# Side-chain substitutions in a nanobody designed against acylphosphatase

The target is an acylphosphatase from Gammaproteobacteria: MQKKAINCIVSGRVQGVGFRMSTSQQCKLLGLKGWVRNLDNGNVEVYVCGDQNLLIQIHKWLLHGPSLAKVINVECVNTDYQEYEDFSIR

The starting nanobody, numbered sequentially along its chain, is: EVQLVESGGGLVQPGGSLRLSCAASGGDANMKNAGWFRQAPGKEREFVAAISTGIGLTAYADSVKGRFTISADNSKNTAYLQMNSLKPEDTAVYYCAKKRKGEFADWGQGTLVTVSS

Co-folded model of the target and the binder:
């Protein structure tokens, strides 16, 4: 089982729509660790680590987000794996 | 120490259905946070479905959405995968998994599903 990490920047109408909470719920459901936060420019940043197949699943989910969100773009890059005990909202 | 035992695999024609079961026993045997994965010969293991009964959510791989349904019966410590409209591409060994410390860490030995005419 190969563990990897991605960092994603999500743009659109993505703050104030339950995006951070929904991302946390999806990551916990999939067994992924990391964090999500709002950025000052209105975007959402997600760092997520775990099994590569599950990272593909969360990436696909981020393209749509929760029902109230309007995601315009998701830019993900591979990044260094860091060990986390849980998934947190920052 | 928890043990997971899958059952319900077999040979089925395309378009058919199978129901897989995963019974947990020993240790902390609840199936509140369960998943199904599969591995075809010569391929990497891939995600199929996950369920969390505590938060009431499910997730599915795109390749199985609308055809497969994950469920759990906590009174029996058992998770299920209902597989409908089976295709040859679904041929694989299916593994159930249970979370430990938030990650899928406890695994069964697998049950073979073959979809062939």
């Amino acid at each position: 089982m190969q563990k990897k990490a991605i960092n994603c920047i999500v743009s659109g109408r993505v703050q104030g729509v339950g995006f951070r909470m929904s991302t946390s719920q999806q990551c916990k459901l999939l067994g992924l660790k990391g964090w999500v936060r709002n950025l000052d420019n209105g975007n959402v940043e997600v760092y997520v680590c775990g099994d590569q197949n599950l990272l593909i699943q969360i990436h696909k989910w981020l393209l749509h987000g929760p029902s109230l969100a309007k995601v315009i773009n998701v830019e993900c890059v591979n990044t260094d794996y860091q060990e986390y005990e849980d998934f947190s909202i920052r | 120490e928890v043990q997971l035992v899958e059952s319900g695999g077999g040979l089925v024609q395309p378009g058919g259905s199978l129901r897989l079961s995963c019974a947990a026993s020993g240790g902390d045997a609840n199936m509140k946070n369960a998943g199904w994965f599969r591995q075809a010969p010569g391929k990497e293991r891939e995600f199929v479905a996950a369920i969390s009964t505590g938060i009431g959510l499910t997730a599915y791989a795109d390749s199985v959405k609308g055809r497969f349904t994950i469920s759990a019966d906590n009174s029996k410590n058992t998770a299920y995968l209902q597989m409908n409209s089976l295709k040859p591409e679904d041929t694989a060994v299916y593994y159930c998994a249970k979370k430990r410390k938030g990650e899928f860490a406890d695994w069964g030995q697998g049950t073979l599903v073959t979809v062939s005419s």

All structures and binding outcomes described here come from computation rather than measurement.

Mutant 1. The binder bearing Leu57Ala is predicted to underperform the parent sequence, which is the best design so far (here, the starting one). Leu57, in CDR2, packs against Gln25 on a target helix, whereas alanine only grazes the target's Gln25 and Leu29. The binder's Ile55 now packs on Gln25, but apparently cannot make up for the missing leucine.

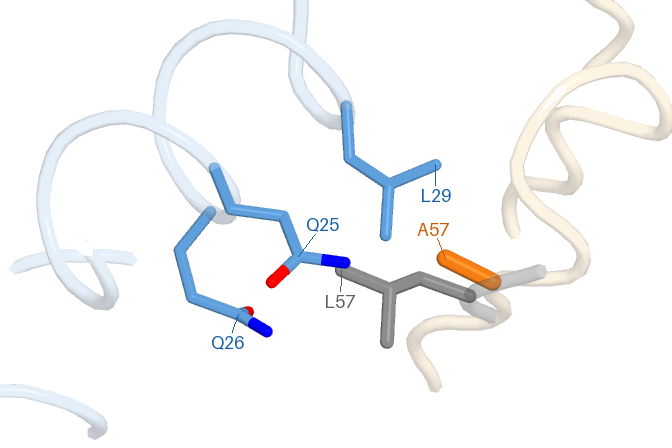
Leu57Ala near target Gln25, Gln26 and Leu29, with the old side chain in gray, the new one in orange and target residues in blue. Each close-up shows one of several predicted models, with close polar atoms joined by dashes; the text counts only contacts that most of the models share.

Mutant 2. The predicted effect of Glu103Tyr is to reduce target engagement. In CDR3, Glu103 forms salt bridges with the target's Lys3 and Lys33, though it also lies near the like-charged Glu83 of the target. Tyrosine packs against both lysines but is uncharged, so the two ion pairs seem to be worth more than the added packing.

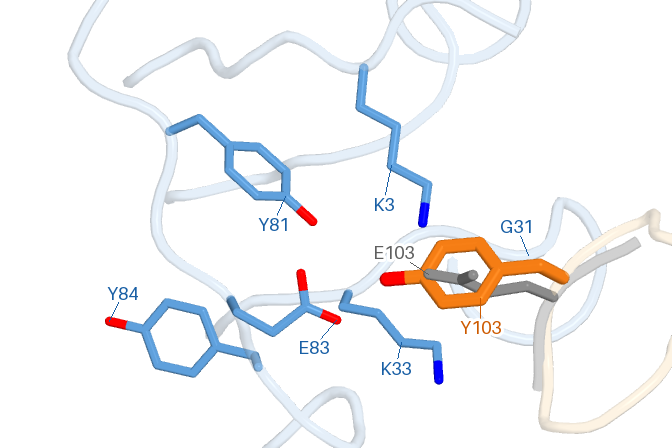
Glu103Tyr with target Lys3, Lys33, Glu83 and their neighbors.

Mutant 3. Going by the prediction, Glu103Asp weakens binding. Aspartate keeps the charge but is one methylene shorter, and it pairs only with the target's Lys33. The binder's Phe37 also stops packing on target Leu54, and its Lys101 loses a backbone hydrogen bond to target Lys33. Reach therefore appears to matter as well as charge.

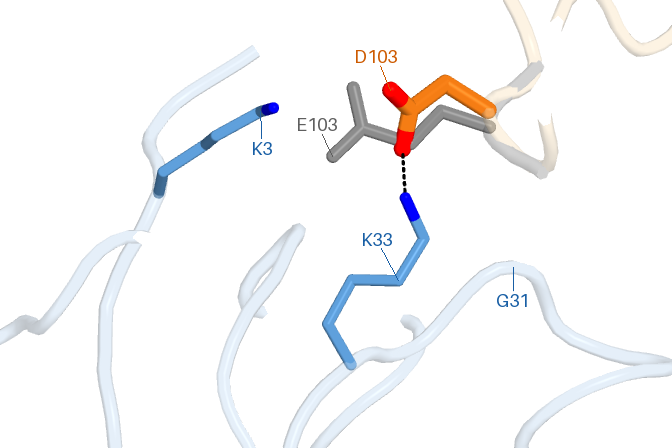
Glu103Asp with target Lys3, Gly31 and Lys33.

Mutant 4. With Leu57Val on the binder, predicted affinity falls below that of the parent sequence. Valine packs on the target's Leu29 instead of Gln25, and the binder's Glu103 loses both its packing and its salt bridge with target Lys33. Like alanine, valine may be too short to do leucine's job, although it is unclear why the effect extends to CDR3.

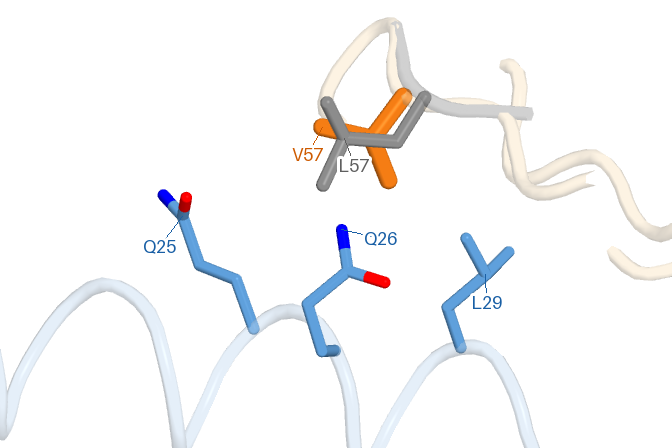
Leu57Val with target Gln25, Gln26 and Leu29.

Mutant 5. The binder bearing Lys101Ile is expected to do worse than the parent sequence. Lys101, in CDR3, hydrogen-bonds to the target's Lys33 through its backbone, while isoleucine hardly meets that residue. A side chain can influence a main-chain contact, and beta-branched isoleucine may favor a loop shape that suits this bond less well.

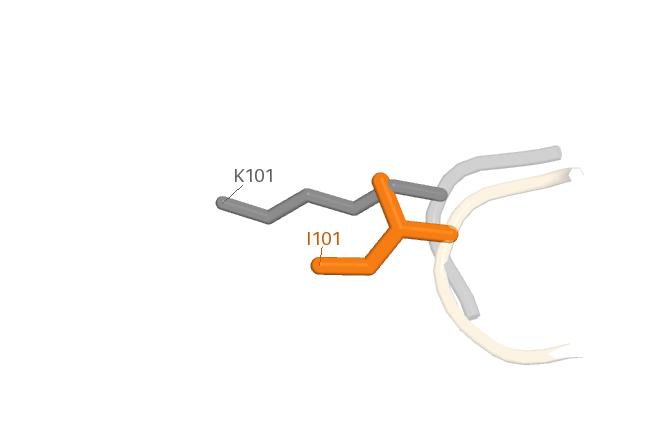
Lys101Ile, with no target residue near enough to be drawn.

Mutant 6. For Gly102Leu, modelled target engagement is lower than in the parent sequence. This CDR3 glycine only brushes the target's Gly31 and Lys33. Leucine adds packing on target Lys33 and Asp86, but the backbone hydrogen bond from the binder's Lys101 disappears. Glycine tolerates backbone angles that other residues resist, so it may contribute by shaping the loop.

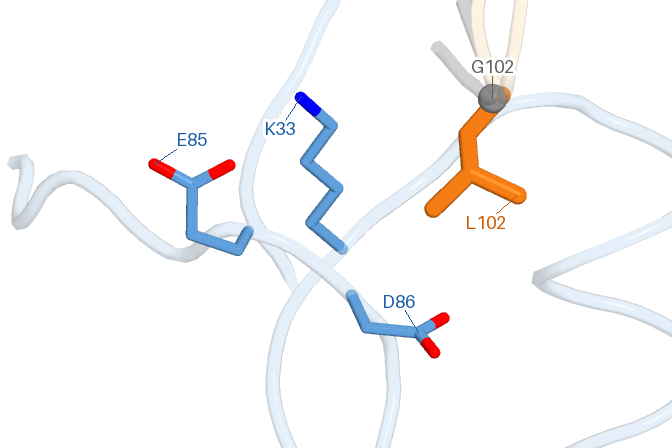
Gly102Leu with target Lys33, Glu85 and Asp86.

Mutant 7. The prediction is that Leu57Tyr greatly weakens binding. Where leucine rested on the target's Gln25, tyrosine leaves the complex without a reliable structure, so there are no new contacts to read. The ring may be too bulky. Since alanine and valine also fall short, the site seems to favor a side chain of about leucine's size and shape.

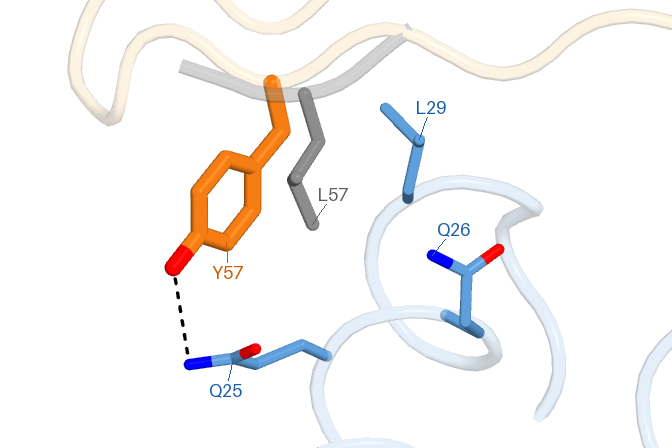
Leu57Tyr with target Gln25, Gln26 and Leu29.

Mutant 8. With Ile55Thr on the binder, predicted affinity rises above that of the parent sequence. Ile55, in CDR2, makes only glancing contact with the target's Gln25, and threonine has no lasting contact at all, so the contacts do not explain the gain. A smaller, more polar residue may simply suit a position that is scarcely buried against the target. This mutant becomes the parent sequence.

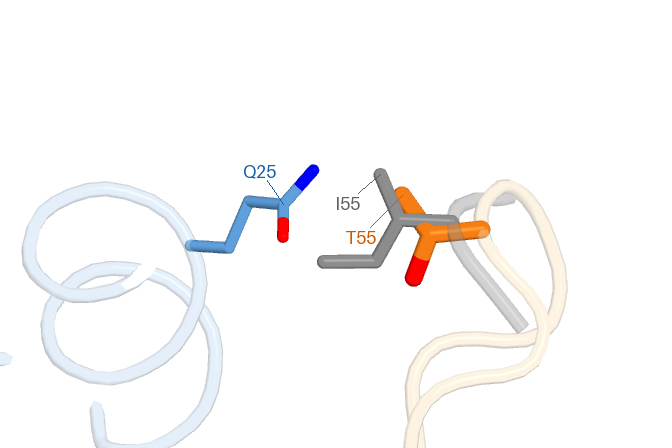
Ile55Thr with target Gln25.

Mutant 9. The binder bearing Glu103His is predicted to underperform the parent sequence. In this parent, Glu103 forms a salt bridge with the target's Lys3 and packs on Lys33. Histidine does neither and merely skims target Gly31. Tyrosine, aspartate and histidine all lose the ion pair with Lys3, which points to a need for a long, acidic side chain.

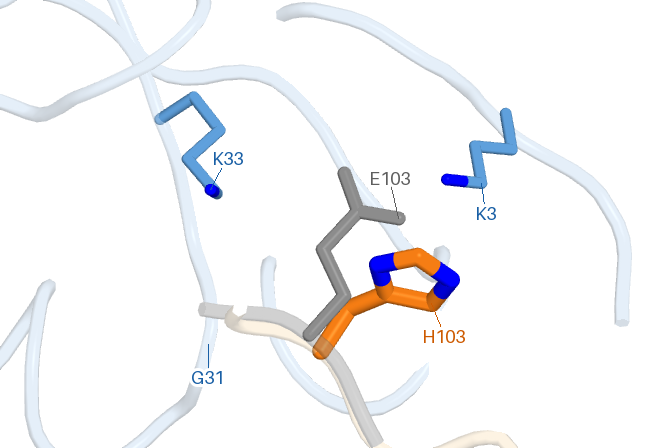
Glu103His with target Lys3, Gly31 and Lys33.

Mutant 10. Ile51Leu leaves predicted target engagement comparable to that of the parent sequence. At this CDR2 position, both isomers make only marginal contact with the target's Leu29. Moving a methyl branch probably matters little to the interface here, and the parent keeps Ile51.

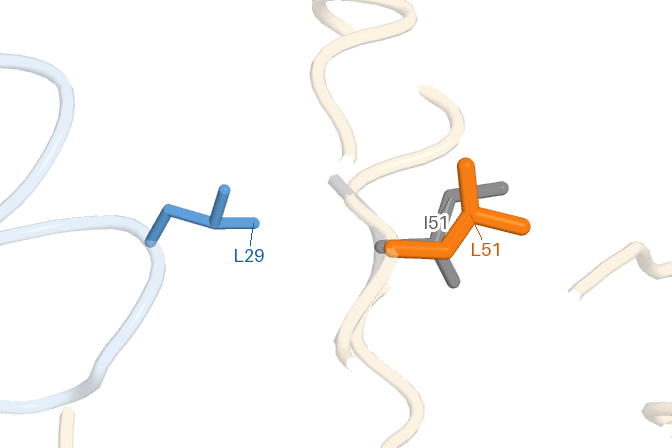
Ile51Leu with target Leu29.

Mutant 11. By the computation, Phe104Thr weakens binding severely. Phe104, in CDR3, packs on Leu30 at the end of the target helix, and with threonine the binder has no dependable placement on the target. A small polar side chain presumably cannot cover that leucine as a broad ring does.

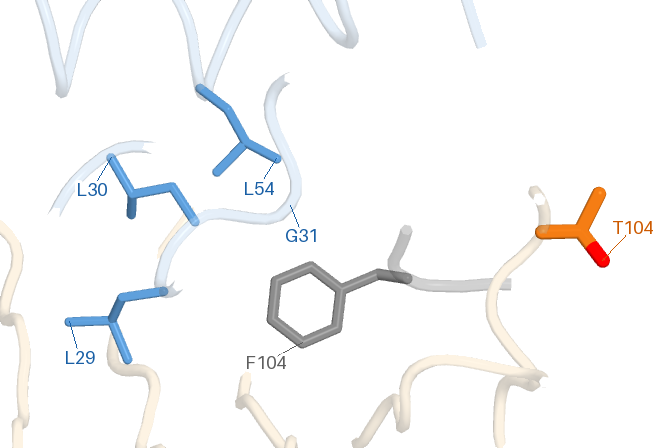
Phe104Thr laid onto the earlier design's pose, with target Leu29, Leu30, Gly31 and Leu54.

Mutant 12. With Gly102Glu on the binder, computed affinity decreases. Like glycine, glutamate lightly touches the target's Gly31 and Lys33, but it also approaches the acidic Glu85 and Asp86, where repulsion is possible. As with leucine, the binder's Lys101 loses its backbone hydrogen bond to target Lys33. Two very different side chains incur the same loss, which supports the idea that the loop needs glycine.

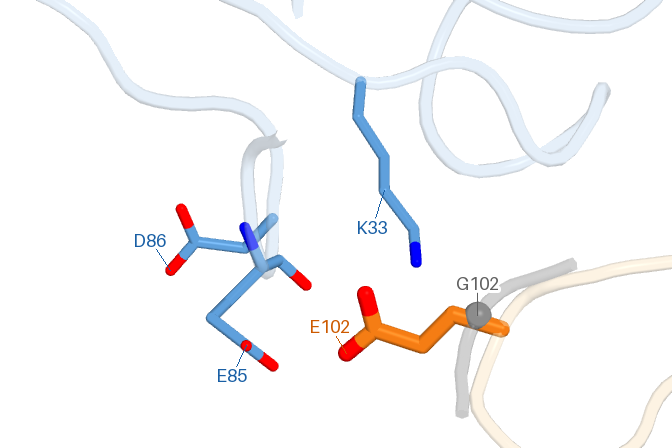
Gly102Glu with target Lys33, Glu85 and Asp86.

Mutant 13. The binder bearing Lys99Trp is predicted to fall far behind the parent sequence. Lys99, in CDR3, hydrogen-bonds to the backbone of the target's Lys28 and Leu29, near the helix end where carbonyl oxygens tend to be available. Tryptophan yields no trustworthy model of the complex. Its large, rigid ring probably cannot deliver a donor to this spot as a slender chain can.

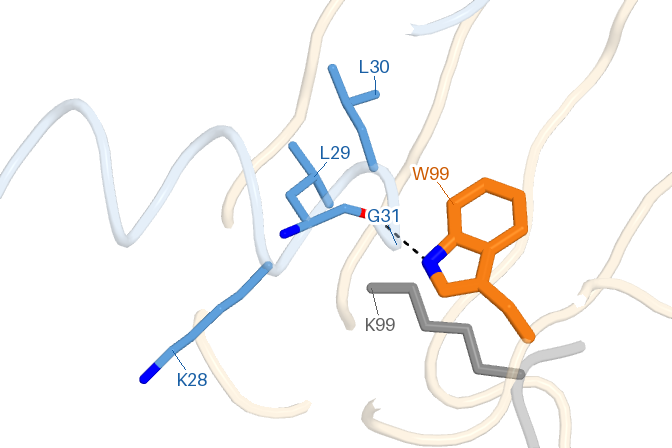
Lys99Trp with target Lys28, Leu29, Leu30 and Gly31.

Mutant 14. The predicted effect of Ala59Phe is to improve target engagement. Ala59, in CDR2, packs only on the target's Leu29. Phenylalanine keeps that contact and adds Gln26, Leu30, Gln57 and Trp61, spanning two target helices. The ring appears to cover a largely nonpolar patch that alanine left open, outweighing the loss of a backbone hydrogen bond between the binder's Tyr60 and target Gln57. Phe59 joins Thr55 in the parent sequence.

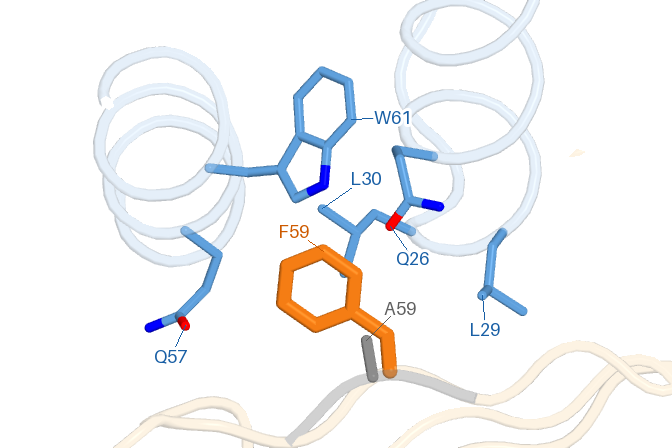
Ala59Phe with target Gln26, Leu29, Leu30, Gln57 and Trp61.

Mutant 15. Going by the prediction, Lys99Gln strengthens binding. Glutamine preserves the hydrogen bonds to the backbone of the target's Lys28 and Leu29, so these do not require a positive charge. The binder's Asp62 also regains a salt bridge with target Lys60 that the starting design had. That bridge may help, as may removing a positive charge near target Lys28, but the two cannot be separated. Together with tryptophan's result, this suggests that the site favors a slim, flexible donor. Gln99 is carried forward.

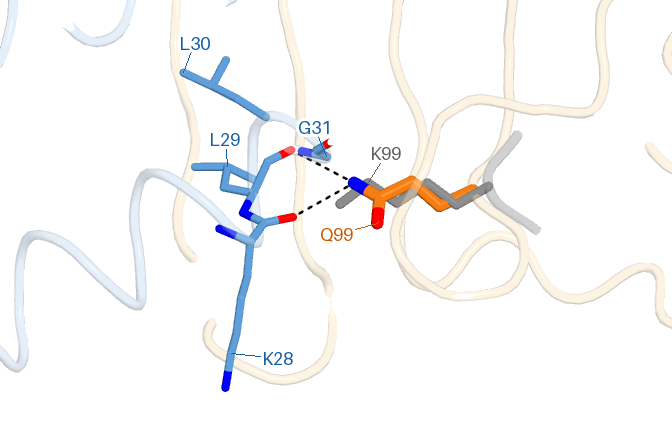
Lys99Gln with target Lys28, Leu29, Leu30 and Gly31.

Mutant 16. With Phe104Tyr on the binder, predicted affinity roughly matches that of the parent sequence. Tyrosine retains the packing on the target's Leu30, adds Gly31 and hydrogen-bonds to the backbone of Leu29. The new bond may only repay the cost of taking a hydroxyl out of water. Set beside threonine, this implies that the aromatic ring is what counts. The parent keeps Phe104.

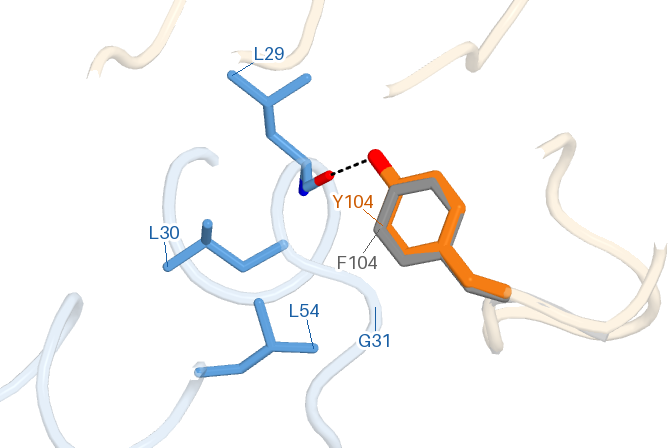
Phe104Tyr with target Leu29, Leu30, Gly31 and Leu54.

Mutant 17. The binder bearing Ala50Pro is expected to do much worse than the parent sequence. Ala50, at the start of CDR2, packs on the target's Leu29, whereas the proline mutant cannot be placed on the target with confidence. Proline lacks an amide hydrogen and restricts the backbone, so it may distort the strand that supports this part of the binding surface.

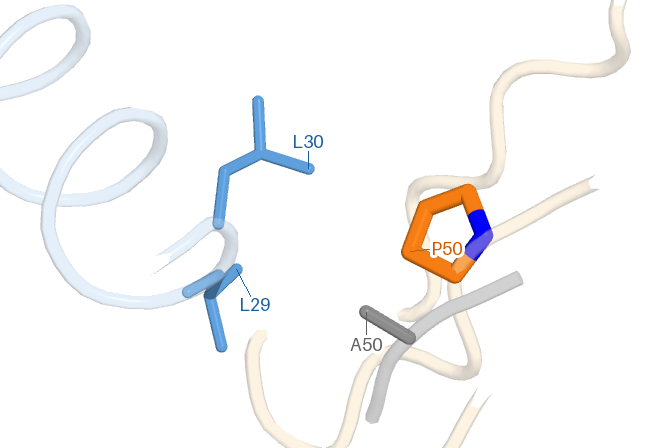
Ala50Pro with target Leu29 and Leu30.

The best design overall carries Ile55Thr/Ala59Phe/Lys99Gln. It has a confidently modelled interface and is predicted to bind far better than the starting nanobody.

Its sequence is: EVQLVESGGGLVQPGGSLRLSCAASGGDANMKNAGWFRQAPGKEREFVAAISTGTGLTFYADSVKGRFTISADNSKNTAYLQMNSLKPEDTAVYYCAKQRKGEFADWGQGTLVTVSS

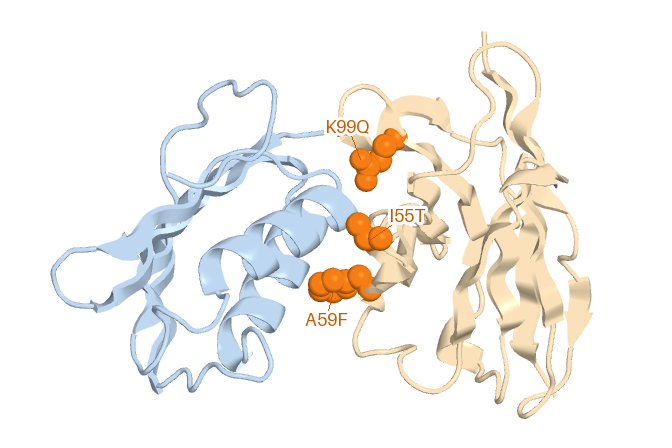
The final complex, with the target in pale blue, the binder in pale orange and the side chains that differ from the start as orange spheres.

The predictions favor a binder that covers the target's Leu29, Leu30 and Leu54 with nonpolar side chains. On the binder, that means phenylalanine at 59 to reach across both helices, either phenylalanine or tyrosine at 104, alanine at 50, and leucine at 57 against target Gln25. The framework residues Phe37 and Phe47 complete this surface, though neither is tested by substitution.

Around that core, the predictions favor well-placed polar groups on the binder. Gln99 meets the backbone of target Lys28 and Leu29, Glu103 reaches target Lys3 and Lys33, and the untested Asp62 pairs with target Lys60. Lys101 and Gly102 appear to preserve the backbone hydrogen bond to target Lys33, and threonine is preferred to isoleucine at the peripheral position 55.

The substitutions most strongly disfavored in the predictions are proline at binder position 50, a bulky ring at 57 or 99, and threonine in place of the ring at 104. Smaller penalties come from shortening Leu57, shortening or neutralizing Glu103, putting isoleucine at 101, or giving Gly102 a side chain.